# A nanobody on the helical face of an iron-molybdenum cofactor biosynthesis protein

The surface this nanobody covered was made of two helices and a neighboring loop. The helices offered leucine, valine and proline among polar glutamine and serine side chains, and the loop carried a glutamate. This patch belonged to our target, a dinitrogenase iron-molybdenum cofactor biosynthesis domain-containing protein from Bacteroidota.

Target sequence: MKIAIPCVQPSASALVDDRFGRCAYFAFYDEETQQTTFVENPAAQSNEGAGPAAAQFVVSQGAEAVAARQLGPKVTSLLQSLSVRFIELNEADLTIDRVIGLF

Starting nanobody (VHH): QVQLVETGGGLVQPGGSLKLSCAASGSISRFAFLGWYRQAPGKQRELVATMTRGGFTYSEDSVKGRFTISRDNAKNTVYLQMNSLKPEDTAVYYCNATESGRGAIDYWGQGTQVTVSS

Nothing was measured in a lab: structures and outcomes alike were computed. Residues are numbered sequentially along each chain, without an antibody numbering scheme. A script chose the swaps, and each candidate was built on and compared with the baseline, the best design up to that point.

## The binder's face across the helices

With F33L, the nanobody was predicted to grip the target far worse. Its Phe33, in CDR1, had bridged the helices, touching target Gln56 and Val59 on one and Leu78 and Leu82 on the other. The leucine version had no reliable bound pose. Leucine is also hydrophobic, so the ring's size and flat shape probably mattered.

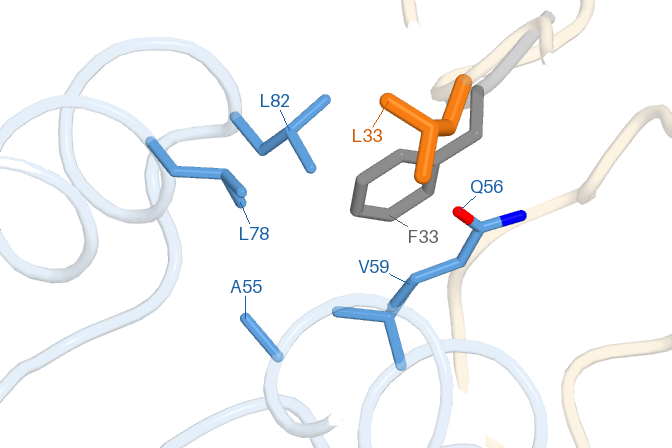
F33L laid onto the baseline pose, with the old side chain gray, the new one orange, and target residues including Gln56, Val59 and Leu82 blue. Here and below, any dashes link polar atoms that lie close in one sampled model; some don't hold up in repeat predictions, and the text doesn't count them.

Our calculations indicated that Y58K strongly disfavored complex formation. Binder Tyr58, in CDR2, had rested against target Gly49 and Pro52 and hydrogen-bonded to the Gly49 backbone. With lysine, the complex could not be modelled with confidence. Aromatic rings sit well against proline, and a flexible, charged chain was likely a poor substitute.

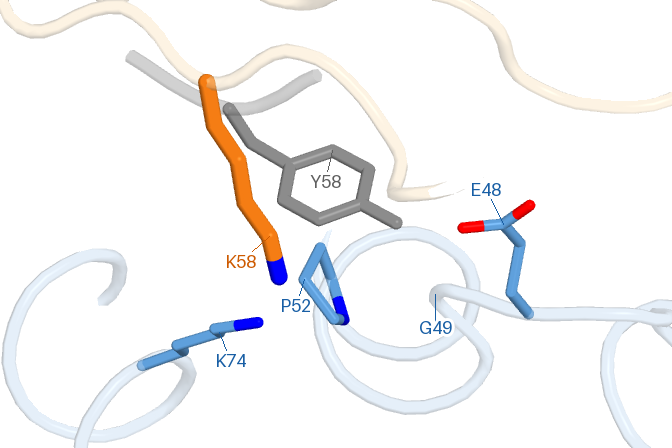
Y58K on the baseline pose, near target Glu48, Gly49, Pro52 and Lys74.

Edited by T98D, the nanobody was expected to bind much less strongly. Its Thr98, in CDR3, had hydrogen-bonded to target Gln56 and leaned on Ser60. Aspartate left the binding mode uncertain, perhaps because it brought a charge where a neutral hydroxyl and a methyl group had fitted.

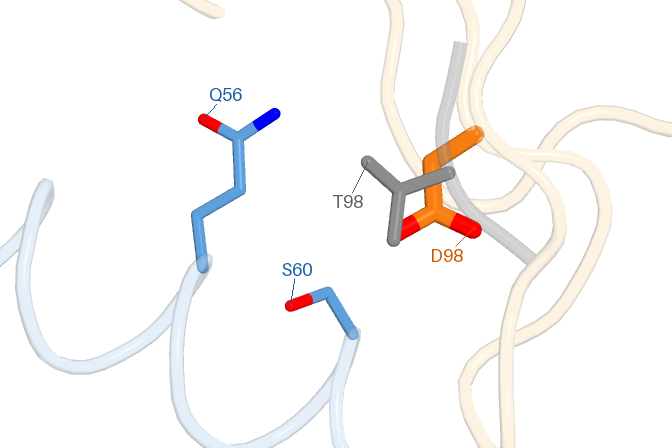
T98D beside target Gln56 and Ser60.

Under F33D, predicted affinity fell sharply. No convincing complex remained once the binder's ring became a short carboxylate. Target Val59, Leu78 and Leu82 had surrounded that ring, and they presumably could not repay the cost of stripping water from a charged group.

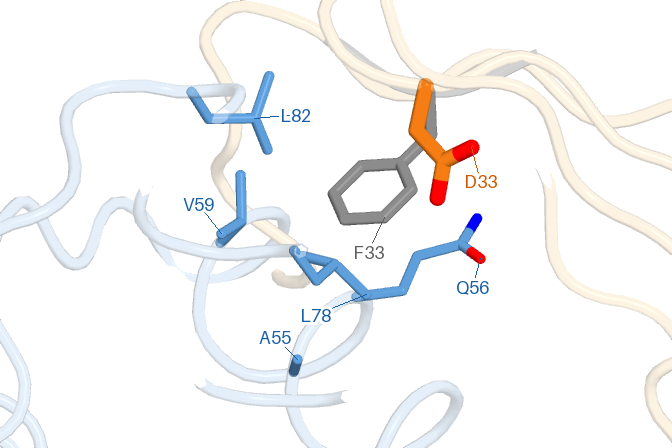
F33D on the baseline pose, among target Gln56, Val59, Leu78 and Leu82.

## The CDR2 and CDR3 loops

With G54W+S100W, the modelled grip was far weaker. Binder Gly54 had made a backbone-to-backbone hydrogen bond with target Ser81, while binder Ser100 only grazed target Val59. The candidate had no dependable pose. Either tryptophan might have crowded the interface, or losing glycine might have strained CDR2.

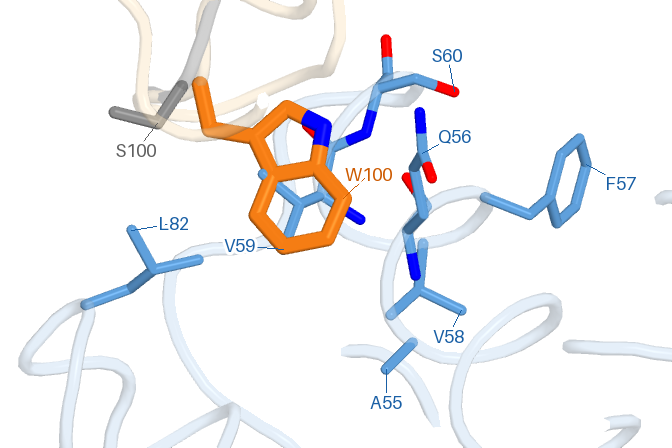
S100W on the baseline pose, near target Gln56, Val59, Ser60 and Leu82.

The calculations indicated that F56M+S100N favored complex formation, and this candidate became the baseline. Binder Phe56 had lain against target Lys74, Ser77 and Leu78; methionine, also nonpolar, covered Ser77, Leu78 and Ser81. Binder Asn100 brushed target Leu82 as well as Val59. Elsewhere, binder Phe33 traded target Leu78 for Ala55, and binder Thr98 reached target Val59. This comparison could not divide the credit between the swaps.

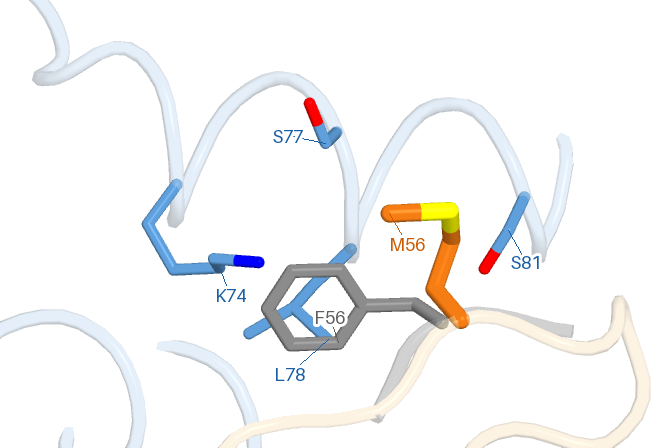
F56M beside target Lys74, Ser77, Leu78 and Ser81.

Once edited by T98Y, the nanobody was predicted to bind far less strongly. Its Thr98 had been tucked against target Val59 and Ser60, hydrogen-bonding to Gln56. The tyrosine version could not be placed reliably. Tyrosine keeps a hydroxyl, but at the far end of a ring that was probably too large for the site.

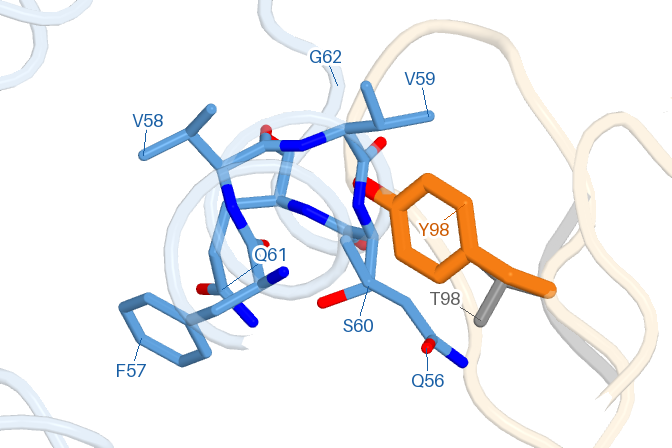
T98Y on the baseline pose, along the target stretch from Gln56 to Gly62.

Under E99M+R102K, computed affinity went up, and both swaps were kept. Binder Met99 skimmed target Val59 and Ser60 just as glutamate had, and binder Lys102 preserved arginine's salt bridge to target Glu32. Binder Asp106 stopped resting on target Ser60. These contacts did not explain the gain or show which swap produced it.

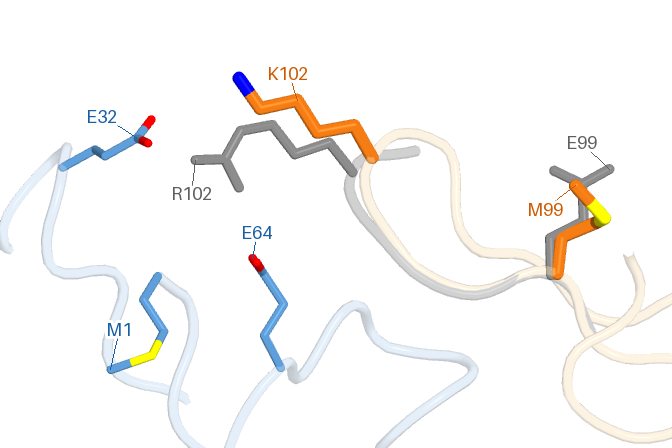
E99M+R102K with target Met1, Glu32 and Glu64.

With T50A, the nanobody was predicted to grip better, giving a new baseline. Its Thr50 had made only glancing contact with target Gln56, and alanine made no consistent contact at all.

The changes lay elsewhere. Binder Thr52 settled against target Ser81, and binder Arg45 and Ser62 gained backbone hydrogen bonds to target Ser46 and Glu48, respectively. Meanwhile, binder Ala32 lost target Leu82, and binder Phe33 lost target Ala55 and Val59. Trimming the side chain may have let the whole face seat itself a little differently.

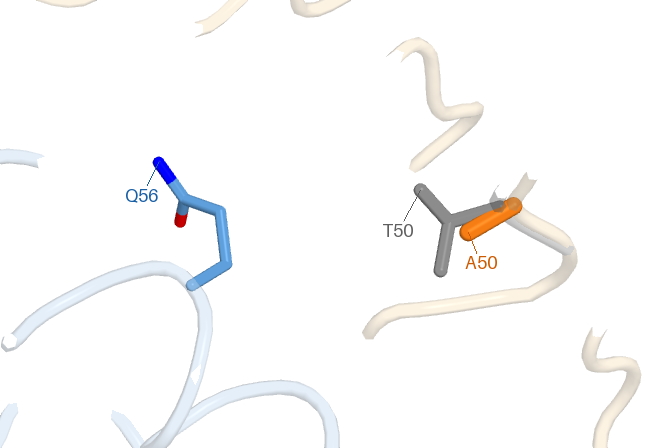
T50A next to target Gln56.

## Around target Ser81 and Leu82

By our calculations, T52S+N96V strongly disfavored complex formation. Binder Thr52 had hydrogen-bonded to target Ser81 and nestled against Ser81 and Leu82. The candidate adopted a different pose, in which serine merely brushed Leu82. Binder position 96 grazed target Gln56 both before and after. Losing threonine's methyl group was a plausible cause, though the valine could also have contributed.

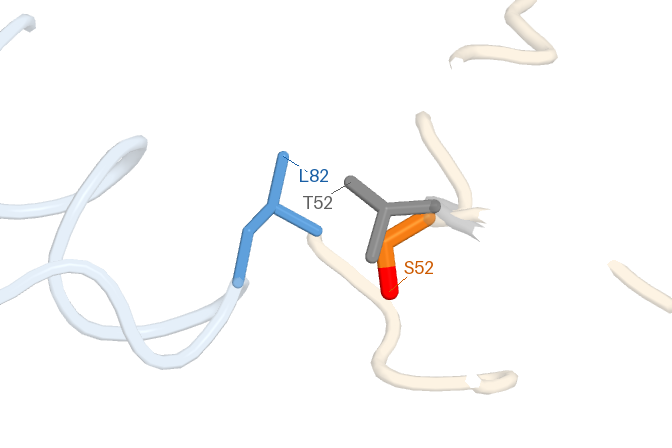
T52S near target Leu82, with the baseline binder laid onto the new pose.

Edited by M56I, the nanobody was expected to bind much more weakly. Its Met56 had stretched over target Ser77, Leu78 and Ser81, and isoleucine yielded no trustworthy pose. Both are hydrophobic, but isoleucine branches next to the backbone and reaches less far, which may have suited this helix poorly.

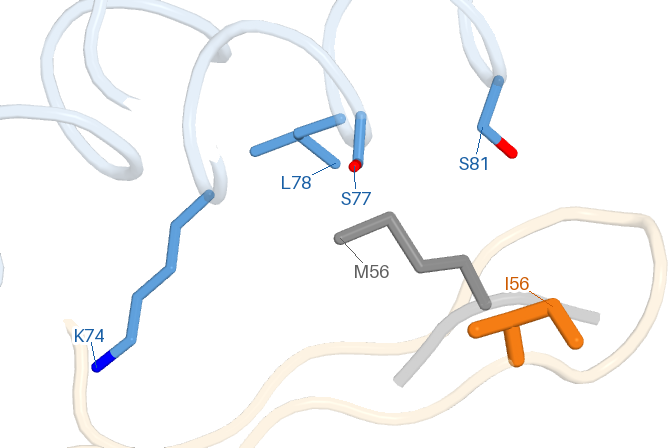
M56I on the baseline pose, beside target Lys74, Ser77, Leu78 and Ser81.

Under F33Y+T52S, predicted affinity dropped steeply. Binder Phe33 had touched target Gln56 and Leu82, while binder Thr52 engaged target Ser81 and Leu82. The new complex was too uncertain to interpret. This second large loss involving T52S cast suspicion on serine, and left open whether tyrosine alone would be tolerated at position 33.

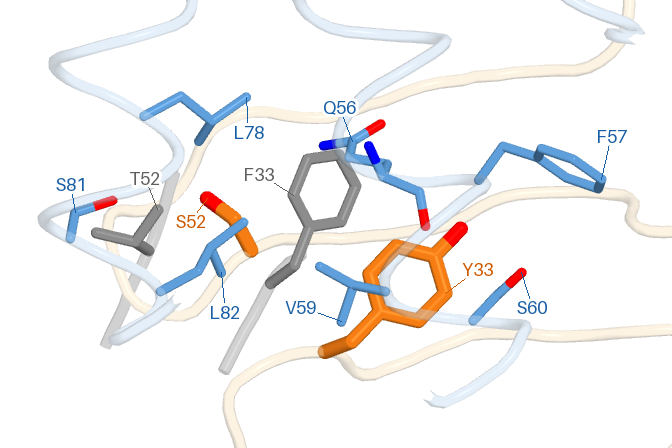
F33Y+T52S among target residues including Gln56, Val59, Ser81 and Leu82.

With F33S, the computed grip was far worse. Serine removed the binder ring that had spanned target Gln56 and Leu82, and no well-defined pose emerged. Hydrophobic, charged and small polar replacements had now each fared badly on their own, suggesting a need for a broad aromatic surface.

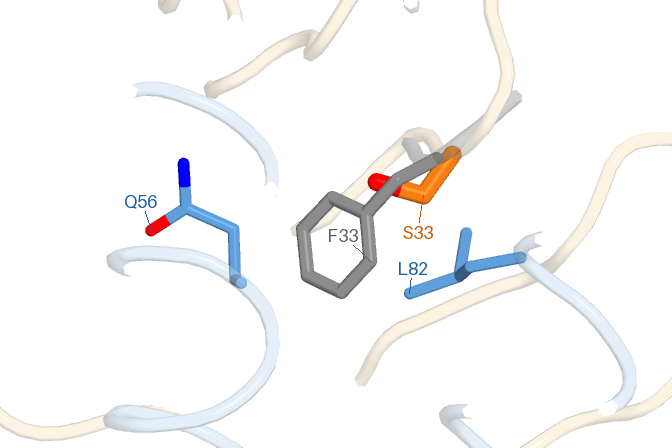
F33S on the baseline pose, with target Gln56 and Leu82.

Our calculations indicated that M56F favored complex formation, so phenylalanine returned to the baseline. It touched the same target residues as methionine: Ser77, Leu78 and Ser81. A rigid ring may simply have covered them more snugly. The result also hinted that S100N had driven the earlier gain of F56M+S100N, although other positions had changed since.

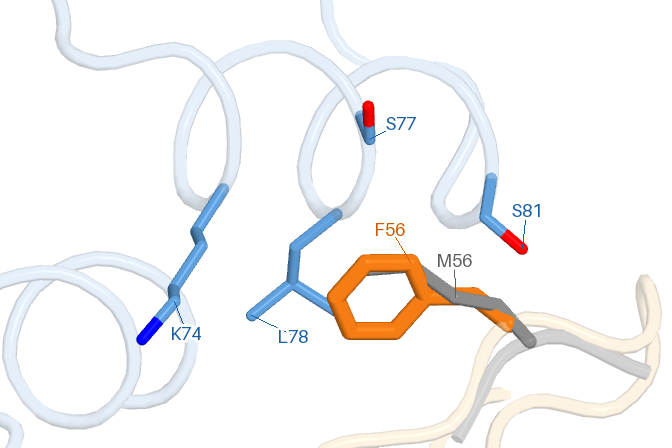
M56F beside target Lys74, Ser77, Leu78 and Ser81.

When edited by F56I+T98L, the nanobody was predicted to bind less strongly. Binder Ile56 kept target Ser81 but lost Ser77 and Leu78. Binder Leu98 lay against target Gln56, Val59 and Ser60 without threonine's hydrogen bond to Gln56. Binder Asn96 gained a hydrogen bond to that glutamine, and binder Ala104 met target Ser60, but these apparently did not compensate. Either swap could have caused the decline.

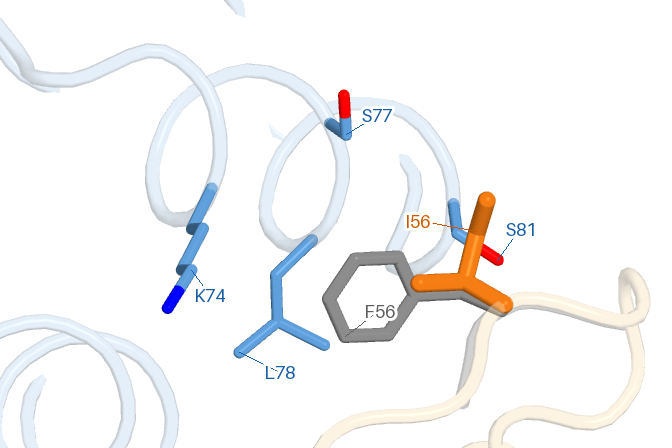
F56I with target Lys74, Ser77, Leu78 and Ser81.

## The helix ends, near target Ser60 and Leu82

Under N100T+I105H, predicted affinity held about steady, and the baseline was retained. Binder Asn100 had by now formed a hydrogen bond to the backbone of target Leu82; threonine rested on target Val59 instead. Binder position 105 only skimmed target Ser60 as either residue. These positions may have been tolerant, or the effects may have cancelled.

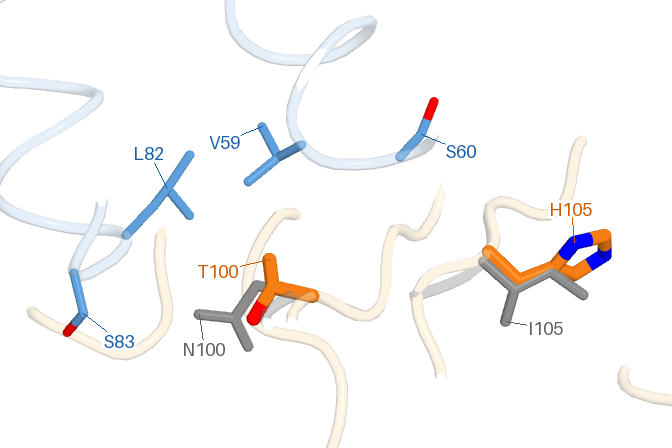
N100T+I105H near target Val59, Ser60, Leu82 and Ser83.

With T52M+F56E, the nanobody was modelled to grip far worse. Its Thr52 and Phe56 had together covered target Ser77, Leu78, Ser81 and Leu82, and replacing them left no credible pose. Methionine lacks the hydroxyl to bond with Ser81, and glutamate would put a charge beside Leu78. Either might have been enough.

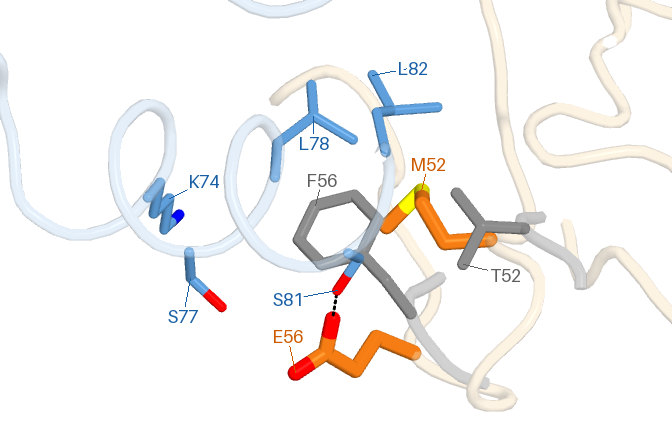
T52M+F56E beside target Lys74, Ser77, Leu78, Ser81 and Leu82.

The calculations indicated that D106N disfavored complex formation. Like binder Asp106, asparagine hydrogen-bonded to target Gln56 and touched Ser60. The candidate even added contacts, including a salt bridge from binder Lys102 to target Asp30 and a hydrogen bond from binder Glu46 to the backbone of target Asn47. The contacts did not account for the loss, though charged aspartate may have been the better hydrogen-bond acceptor.

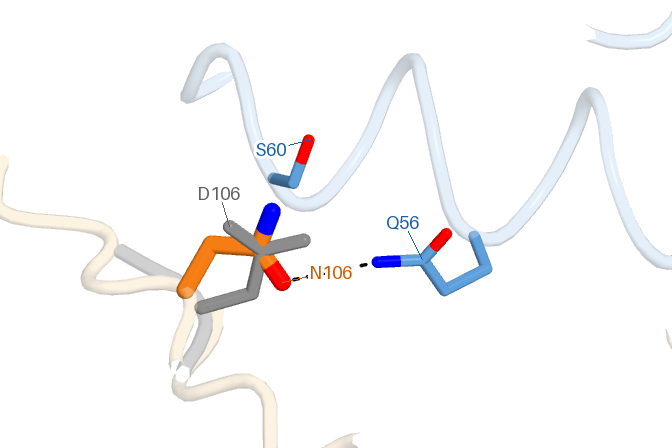
D106N next to target Gln56 and Ser60.

## The whole interface

The best design overall was the baseline that followed M56F, which differed from the start by T50A+E99M+S100N+R102K. It was predicted to bind far better than the starting nanobody, with a confidently modelled interface.

Final sequence: QVQLVETGGGLVQPGGSLKLSCAASGSISRFAFLGWYRQAPGKQRELVAAMTRGGFTYSEDSVKGRFTISRDNAKNTVYLQMNSLKPEDTAVYYCNATMNGKGAIDYWGQGTQVTVSS

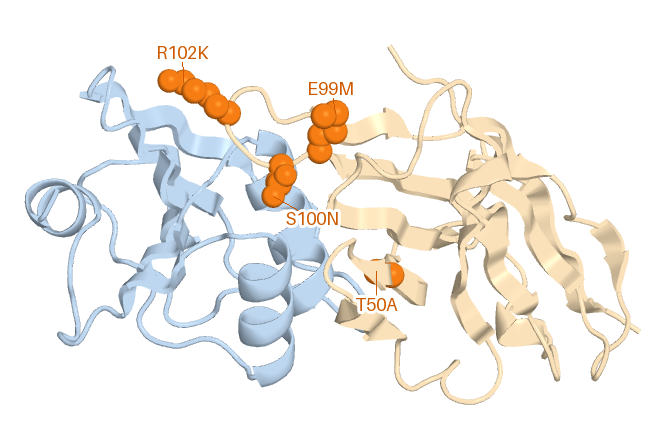
The final complex, with the target pale blue, the binder pale orange, and side chains that differ from the start as orange spheres.

The predictions favored aromatic side chains against the target's helices. Binder Phe33 spanned target Gln56 and Leu82, binder Phe56 covered target Ser77, Leu78 and Ser81, and binder Tyr58 lay against target Pro52 and Lys74. Hydrophobicity alone seemed insufficient: leucine at 33 and isoleucine at 56 fared badly, while methionine at 56 was workable but second to phenylalanine.

Around those rings, the predictions favored compact hydrogen-bonding partners: binder Thr52 for target Ser81, and binder Thr98 and Asp106 for target Gln56, which also bonded to framework Tyr37. Binder Asp61 and Ser62 held the target loop at Glu48, though neither was varied. Alanine was preferred to threonine at binder position 50, whereas Met99, Asn100 and Lys102 arrived only in paired swaps.

The changes to avoid, by these predictions, were removing the rings, placing a charge or a bulky ring at binder position 98, and neutralizing Asp106. Every pair that replaced binder Thr52 or Gly54 also did far worse, so both were safest left alone.